# Nanobody mutations at a DipZ domain interface

The target is a DipZ thioredoxin-like C-terminal domain-containing protein from Streptomyces.

Target sequence: MDDLTADRTPEAYLSNLRIRGCVGTPLVDDKPTAYSFPQGSLPLDKLSLDGTWTAGYEHFVAGPDARLAFAYRAKNANLVLAGTGKVTVFVNGETTRTIDVSGSPTLYRLTDDRSARNAHLELRLDEGLQAYAFTFG

Starting nanobody, numbered sequentially along the chain: QVQLQESGGGLVQPGGSLRLSCAASGFTVYDSFMSWVRQAPGEGREWVSSILPDEDTIYYADSVKGRFTIARDNVKNTLYLLMDSLKSDDTAVYYCARQNPDETPSYSWGQGTQVTVSS

Backbone model:
Amino acid sequence: MDDLTADRTPEAYLSNLRIRGCVGTPLVDDKPTAYSFPQGSLPLDKLSLDGTWTAGYEHFVAGPDARLAFAYRAKNANLVLAGTGKVTVFVNGETTRTIDVSGSPTLYRLTDDRSARNAHLELRLDEGLQAYAFTFG
Amino acid sequence: QVQLQESGGGLVQPGGSLRLSCAASGFTVYDSFMSWVRQAPGEGREWVSSILPDEDTIYYADSVKGRFTIARDNVKNTLYLLMDSLKSDDTAVYYCARQNPDETPSYSWGQGTQVTVSS
């Protein structure tokens, strides 16, 4: 068996049916809910929500003050997003870029390193953005 | 070198079915974020469906959910859109799109195929 997936963070689905490794406030299906990041560092391959989100079957919708944190290992982290708005990307506590999102579901590169590494990703999403799935390369 | 060729459009009555094909060359459909997008006369482009690379995770617009099916044939390197229960609102030019693997998202498009639903 190829063990490469043991090193690289697996795809993560922002789906109330398919999500794995979401920590902190328990998910509430299909209702705007306030979430809080857990205390302490986020374990590898885990994600958490802060601010208001609606956790749907195929995507999570950002509400007011929406943030998402993800501790991952990969060369790049990517997210399928739809809607109109901005995503501010923080890596290991520092702002690295702002992404303009528009239109239908599209894969956006959030980080792109020369080689795979462990990183703490935090995203601030404008209200109304729809987030579908993370991929890692 | 990237080429996308849509086919299978035509005139169909409401309630009818069509299968659109998108033959691809210069890249592997399995490894690509692939979409169907449509454009009705005088309208902007409307996203229809997408399939993620390496996984059979599929997303549909609410307007087509339950009626349309996106699929791929990795042997033929071809993307399909199977359309059932067609309505007049589905009349449009349908485009196959591949998201280019760039830091800034961009798409390669085919020429489109016309679907007309009328009684």

All structures and effects on binding described here are computed, not measured.

## Binder positions 58 and 59 in CDR2

Does Y59N improve recognition of the target?

Prediction: No, recognition worsens. The mutation replaces an aromatic ring in CDR2 with a small amide. Neither design can be placed reliably on the target, so contacts cannot explain the difference. The starting sequence remains the template, the best design so far, on which the next mutation is made.

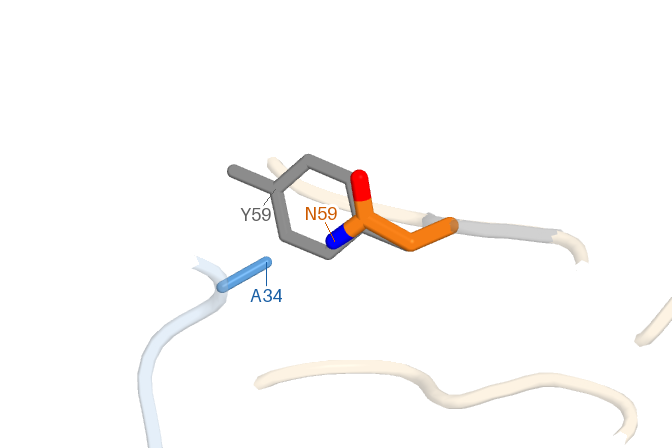
Y59N near target Ala34, with the old binder laid onto the new pose, the old side chain in gray, the new one in orange and the target in blue. Only one of the repeated predictions is pictured each time, with dashes for its possible hydrogen bonds; the text follows the consensus of the predictions, so the two can differ.

Could you say whether I58T is a favourable change for binding the target?

Prediction: Yes, highly favourable. With threonine replacing isoleucine in CDR2, the nanobody gains a well-defined modelled pose. Binder Thr58 only grazes target Glu58, too little to explain so large a gain; the smaller, more polar residue may instead suit the loop's shape or exposure. I58T enters the template.

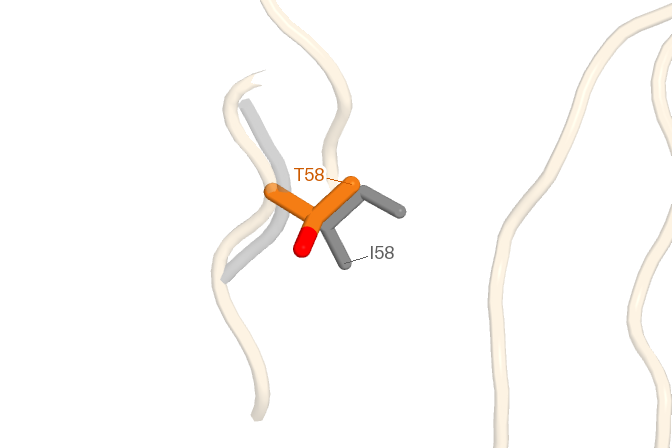
I58T, with no target residue close enough to be drawn.

How does Y59R affect the binder's affinity for the target?

Prediction: Affinity decreases sharply. In the template, binder Tyr59 rests against target Glu58 and Tyr132. Arginine might seem a natural partner for the glutamate, yet this design has no dependable pose. The ring's flat surface probably matters more than a complementary charge, and Tyr59 stays.

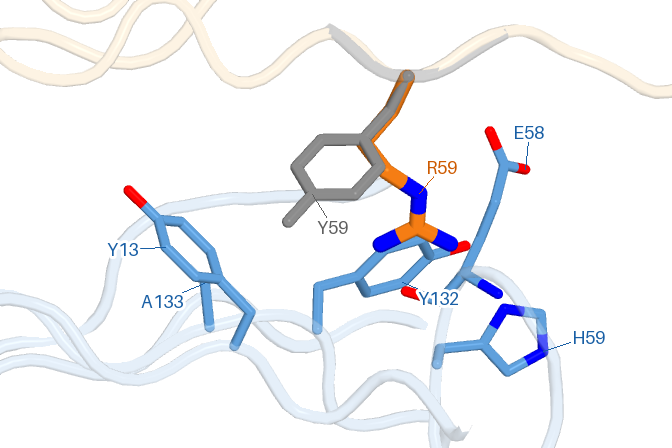
Y59R laid onto the template's pose, with target Tyr13, Glu58, His59 and Tyr132.

## CDR1 and the first half of CDR2

What does F33N do to the binder's affinity for the target?

Prediction: It lowers it greatly. Phe33 in the binder's CDR1 covers target Val80, Pro105 and Thr106, a largely nonpolar patch. With asparagine, the binder's placement becomes uncertain, plausibly because a short polar amide cannot stand in for a hydrophobic ring. The template keeps Phe33.

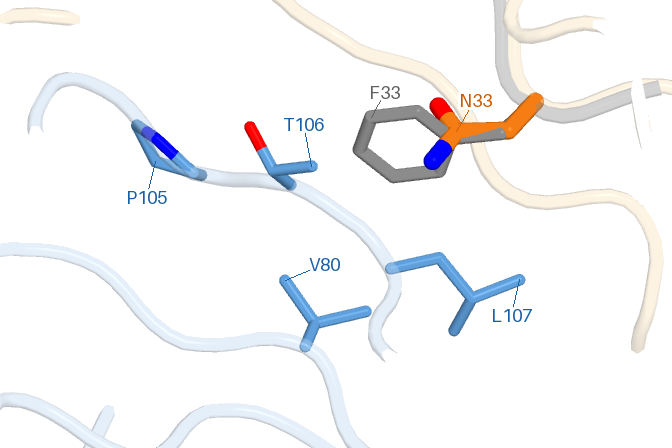
F33N laid onto the template's pose, with target Val80, Pro105, Thr106 and Leu107.

Is the L52E design better, worse or the same as the template for binding the target?

Prediction: Far worse. Binder Leu52, in CDR2, makes only glancing contact with target Glu11, Tyr13, Val80 and Ala133, but no reliable complex emerges with glutamate there. A likely reason is that it brings a negative charge among mostly nonpolar neighbours and near the acidic Glu11. Leu52 is retained.

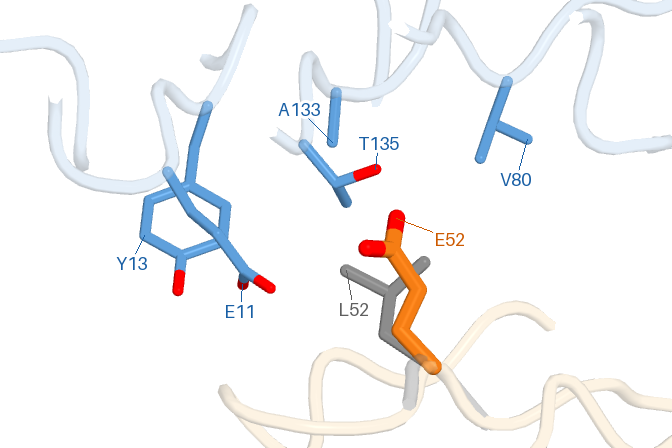
L52E laid onto the template's pose, with target Glu11, Tyr13, Val80 and Ala133.

Does F33S improve recognition of the target?

Prediction: No, recognition worsens greatly. Serine removes the CDR1 ring that lies on target Val80, Pro105 and Thr106, and the model no longer settles on a pose. Like asparagine, it appears to offer this patch too little hydrophobic surface. The template is unchanged.

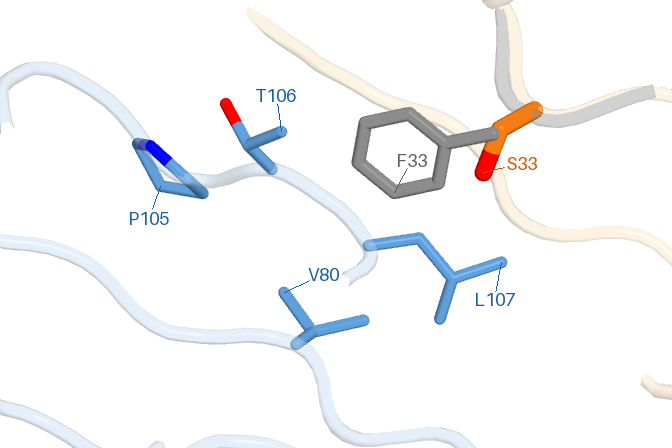
F33S laid onto the template's pose, with target Val80, Pro105, Thr106 and Leu107.

Is E55S a favourable change for binding the target?

Prediction: Yes, favourable. Binder Glu55, in CDR2, hydrogen-bonds to target Tyr13 but also presses against target Glu11, bringing like charges together. Ser55 hydrogen-bonds to Glu11 instead, which probably turns a repulsion into an attraction. Nearby, binder Thr57 gains a hydrogen bond to target Tyr13, and binder Pro53 meets target Leu107. E55S is carried forward.

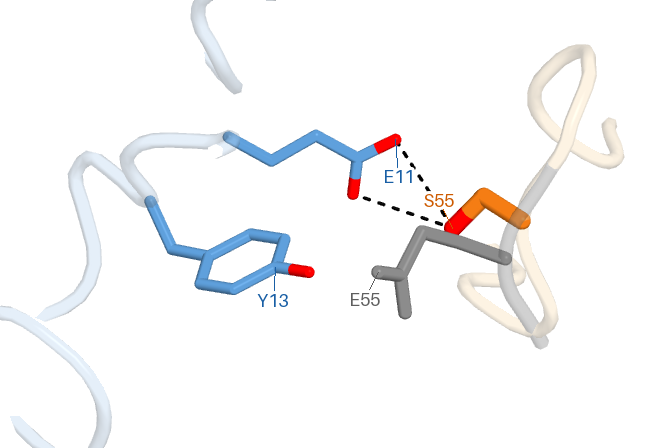
E55S with target Glu11 and Tyr13.

## Side chains across the three loops

What effect does Y107W have on affinity for the target?

Prediction: Affinity increases. Tyr107 in the binder's CDR3 both lies against target Thr106 and hydrogen-bonds to it. Tryptophan keeps the packing and gives up the bond, which suggests that a broader ring is worth more here than the hydroxyl. Y107W joins the template.

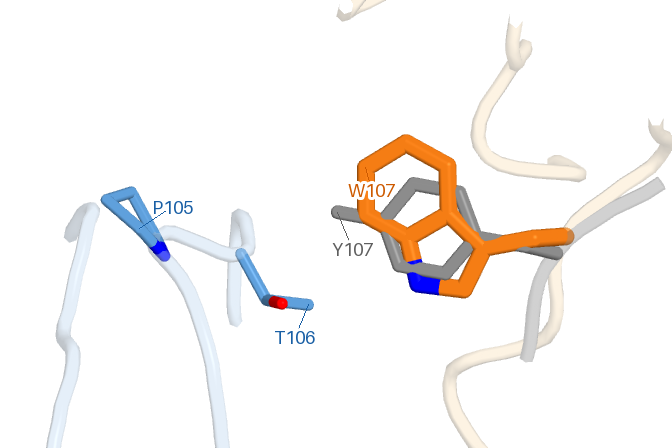
Y107W with target Pro105 and Thr106.

What does T57I do to the binder's affinity for the target?

Prediction: It raises it. Binder Thr57, in CDR2, touches target Tyr13 and hydrogen-bonds to it. Isoleucine loses that bond but packs against both Tyr13 and target Arg18, while the backbone of binder Tyr60 gains a hydrogen bond to target Glu58. A larger hydrophobic side chain plausibly suits the tyrosine ring and the arginine's hydrocarbon stem. T57I is kept.

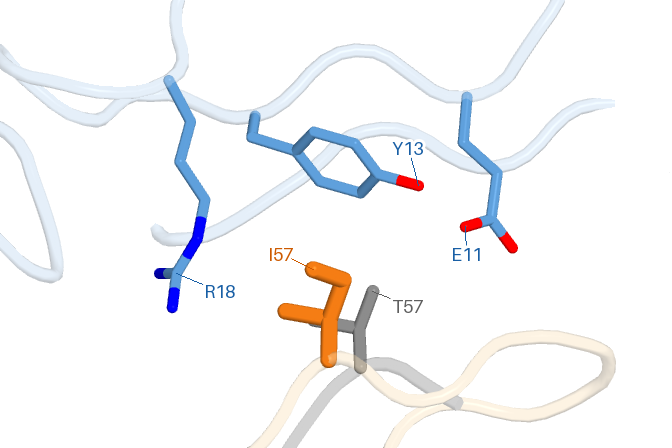
T57I with target Glu11, Tyr13 and Arg18.

Is the Y59K design better, worse or the same as the template for binding the target?

Prediction: Much worse. Lysine removes the CDR2 ring that sits against target Glu58 and Tyr132, leaving no trustworthy pose. As with arginine, a flexible positive side chain seems unable to replace aromatic packing, even beside an acidic residue. The template keeps Tyr59.

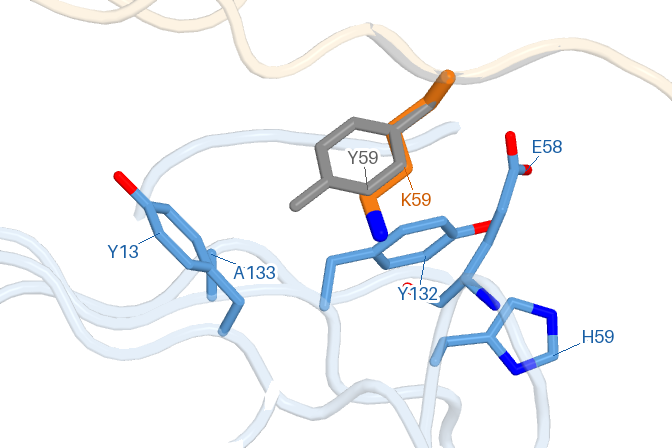
Y59K laid onto the template's pose, with target Tyr13, Glu58, His59 and Tyr132.

Does F33S, made on the current template, improve recognition of the target?

Prediction: No, recognition again worsens severely. Without the binder's Phe33 ring on target Val80, Pro105 and Thr106, the complex is poorly defined. The addition of E55S+T57I+Y107W since the earlier serine design does not appear to make this CDR1 contact dispensable. Phe33 stays.

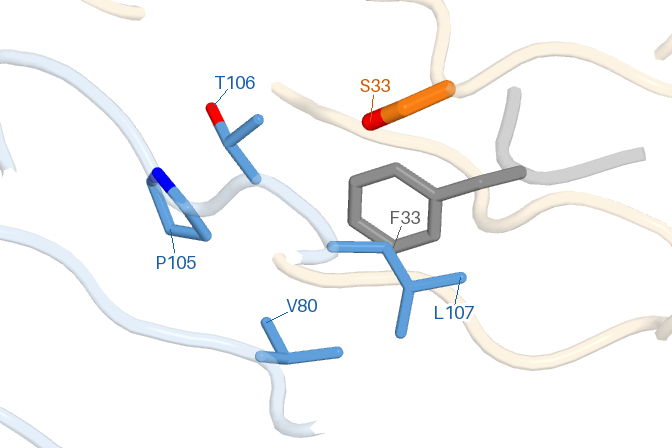
F33S with target Val80, Pro105, Thr106 and Leu107.

## CDR3 and the middle of CDR2

Would you expect Q99L to be a favourable change for binding the target?

Prediction: No, unfavourable. Binder Gln99, in CDR3, lies against target Leu107 and hydrogen-bonds to its backbone. Leucine touches target Thr106 and Leu107, but its side chain cannot make that bond.

Other contacts shift too. Binder Phe33 trades target Val80 for Leu107, while binder Leu52 picks up target Val80 and binder Pro53 meets target Leu107. Binder Tyr60 loses its bond to target Glu58, and binder Pro105 leaves target Thr106. The glutamine's amide may help hold the loops in register, and the template retains it.

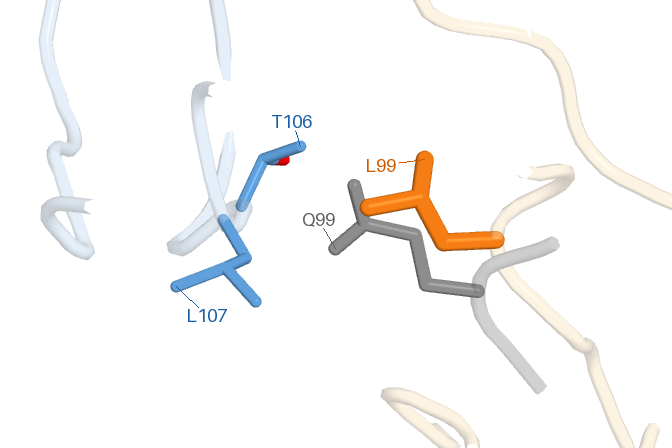
Q99L with target Thr106 and Leu107.

How does D54K affect the binder's affinity for the target?

Prediction: There is no discernible effect. Binder Asp54, in CDR2, only brushes target Glu11, and lysine finds no lasting partner. Reversing the charge probably matters little because this side chain is mostly in solvent. The template keeps Asp54.

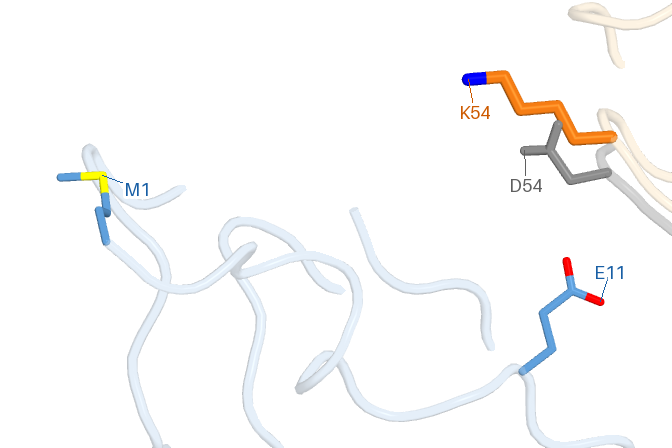
D54K with target Met1 and Glu11.

What does P105I in the binder do to its affinity for the target?

Prediction: Nothing meaningful; affinity holds about steady. The binder's Pro105, in CDR3, rests on target Thr106 and Tyr108, and isoleucine reaches the same residues. Nonpolar contact seems sufficient here, with no special need for proline's rigid ring. The mutation is not carried forward.

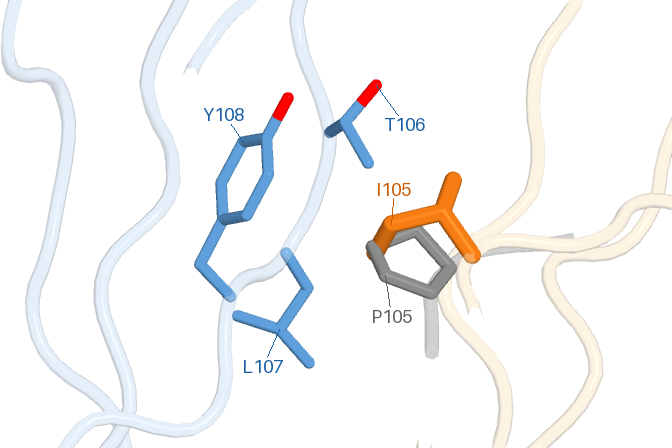
Binder P105I with target Thr106, Leu107 and Tyr108.

## The target surfaces around Tyr13 and Val80

Is the I57D design better, worse or the same as the template for binding the target?

Prediction: Far worse. Binder Ile57, in CDR2, packs against target Tyr13 and Arg18. Aspartate still touches Tyr13, adds a hydrogen bond to it and forms a salt bridge with Arg18. However, it also sits close to the negative target Glu11, and binder Tyr60 loses its backbone bond to target Glu58. Repulsion and the cost of stripping water from a carboxylate probably outweigh the new polar contacts. Ile57 stays.

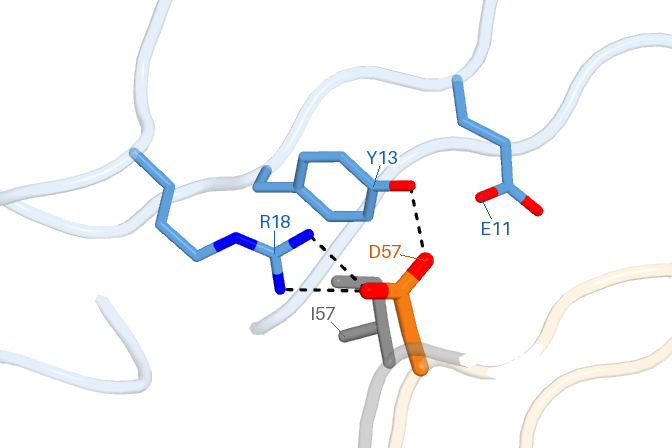
I57D with target Glu11, Tyr13 and Arg18.

Does F33Y improve recognition of the target?

Prediction: No, recognition worsens greatly. Tyrosine preserves the CDR1 contacts with target Val80, Pro105 and Thr106, reaches target Leu107 and hydrogen-bonds to the backbone of target Pro105. Elsewhere, though, binder Trp107 comes away from target Thr106, and binder Tyr60 loses its bond to target Glu58. Making room for the hydroxyl may shift the binder enough to disturb both contacts. The template keeps Phe33.

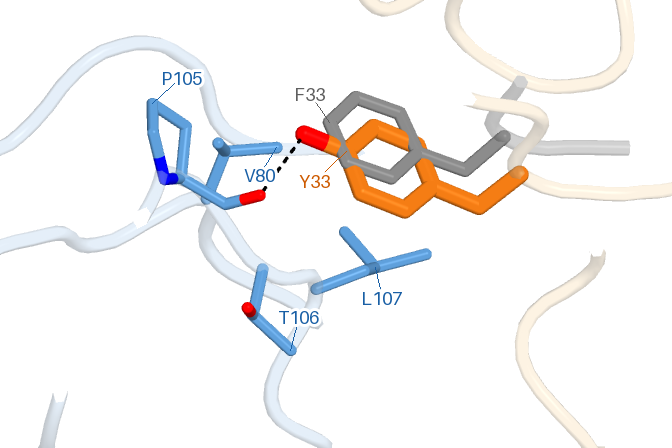
F33Y with target Val80, Pro105, Thr106 and Leu107.

## The whole interface

The best design overall is E55S+T57I+I58T+Y107W. It is predicted to bind far better than the starting nanobody, and its modelled interface is well defined.

Final sequence: QVQLQESGGGLVQPGGSLRLSCAASGFTVYDSFMSWVRQAPGEGREWVSSILPDSDITYYADSVKGRFTIARDNVKNTLYLLMDSLKSDDTAVYYCARQNPDETPSWSWGQGTQVTVSS

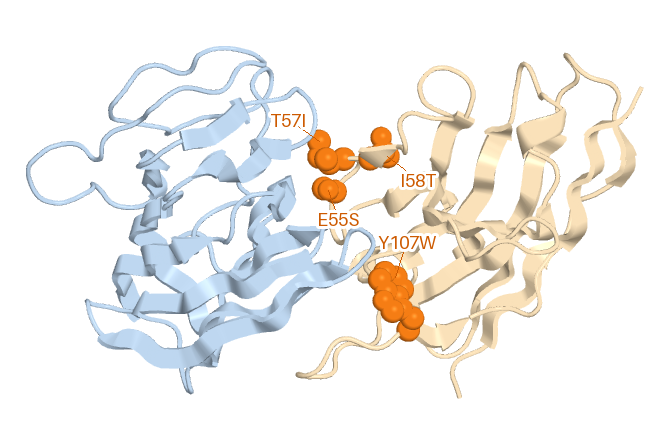
The final complex, with the target in pale blue, the binder in pale orange and the side chains that differ from the start as orange spheres.

The predictions favour two aromatic anchors on the binder. Position 33 wants phenylalanine against target Val80, Pro105 and Thr106; small polar residues fare badly, and so does tyrosine. Position 59 wants tyrosine against target Glu58 and Tyr132, in preference to asparagine, arginine or lysine.

Elsewhere in CDR2, they favour uncharged side chains around target Glu11, Tyr13 and Arg18: hydrophobic Leu52 and Ile57 for packing, and the small hydrogen-bond donor Ser55 for Glu11. Threonine is strongly preferred to isoleucine at binder position 58, although its contacts do not show why.

In CDR3, they favour Gln99 for its bond to the backbone of target Leu107, and the broad ring of Trp107 against target Thr106. Binder position 105 accepts proline or isoleucine, and position 54 in CDR2 tolerates either charge. The model also places binder Trp47 on target Ser104 and Pro105, and pairs binder Lys65 with target Glu58. Binder Glu103 forms a salt bridge with target Arg97 while lying near the like-charged target Asp112. The importance of these last three positions is untested.

The predictions argue against acidic residues at binder positions 52, 55 and 57, all near target Glu11, and against giving up well-fitted hydrophobic packing for an extra hydrogen bond or salt bridge.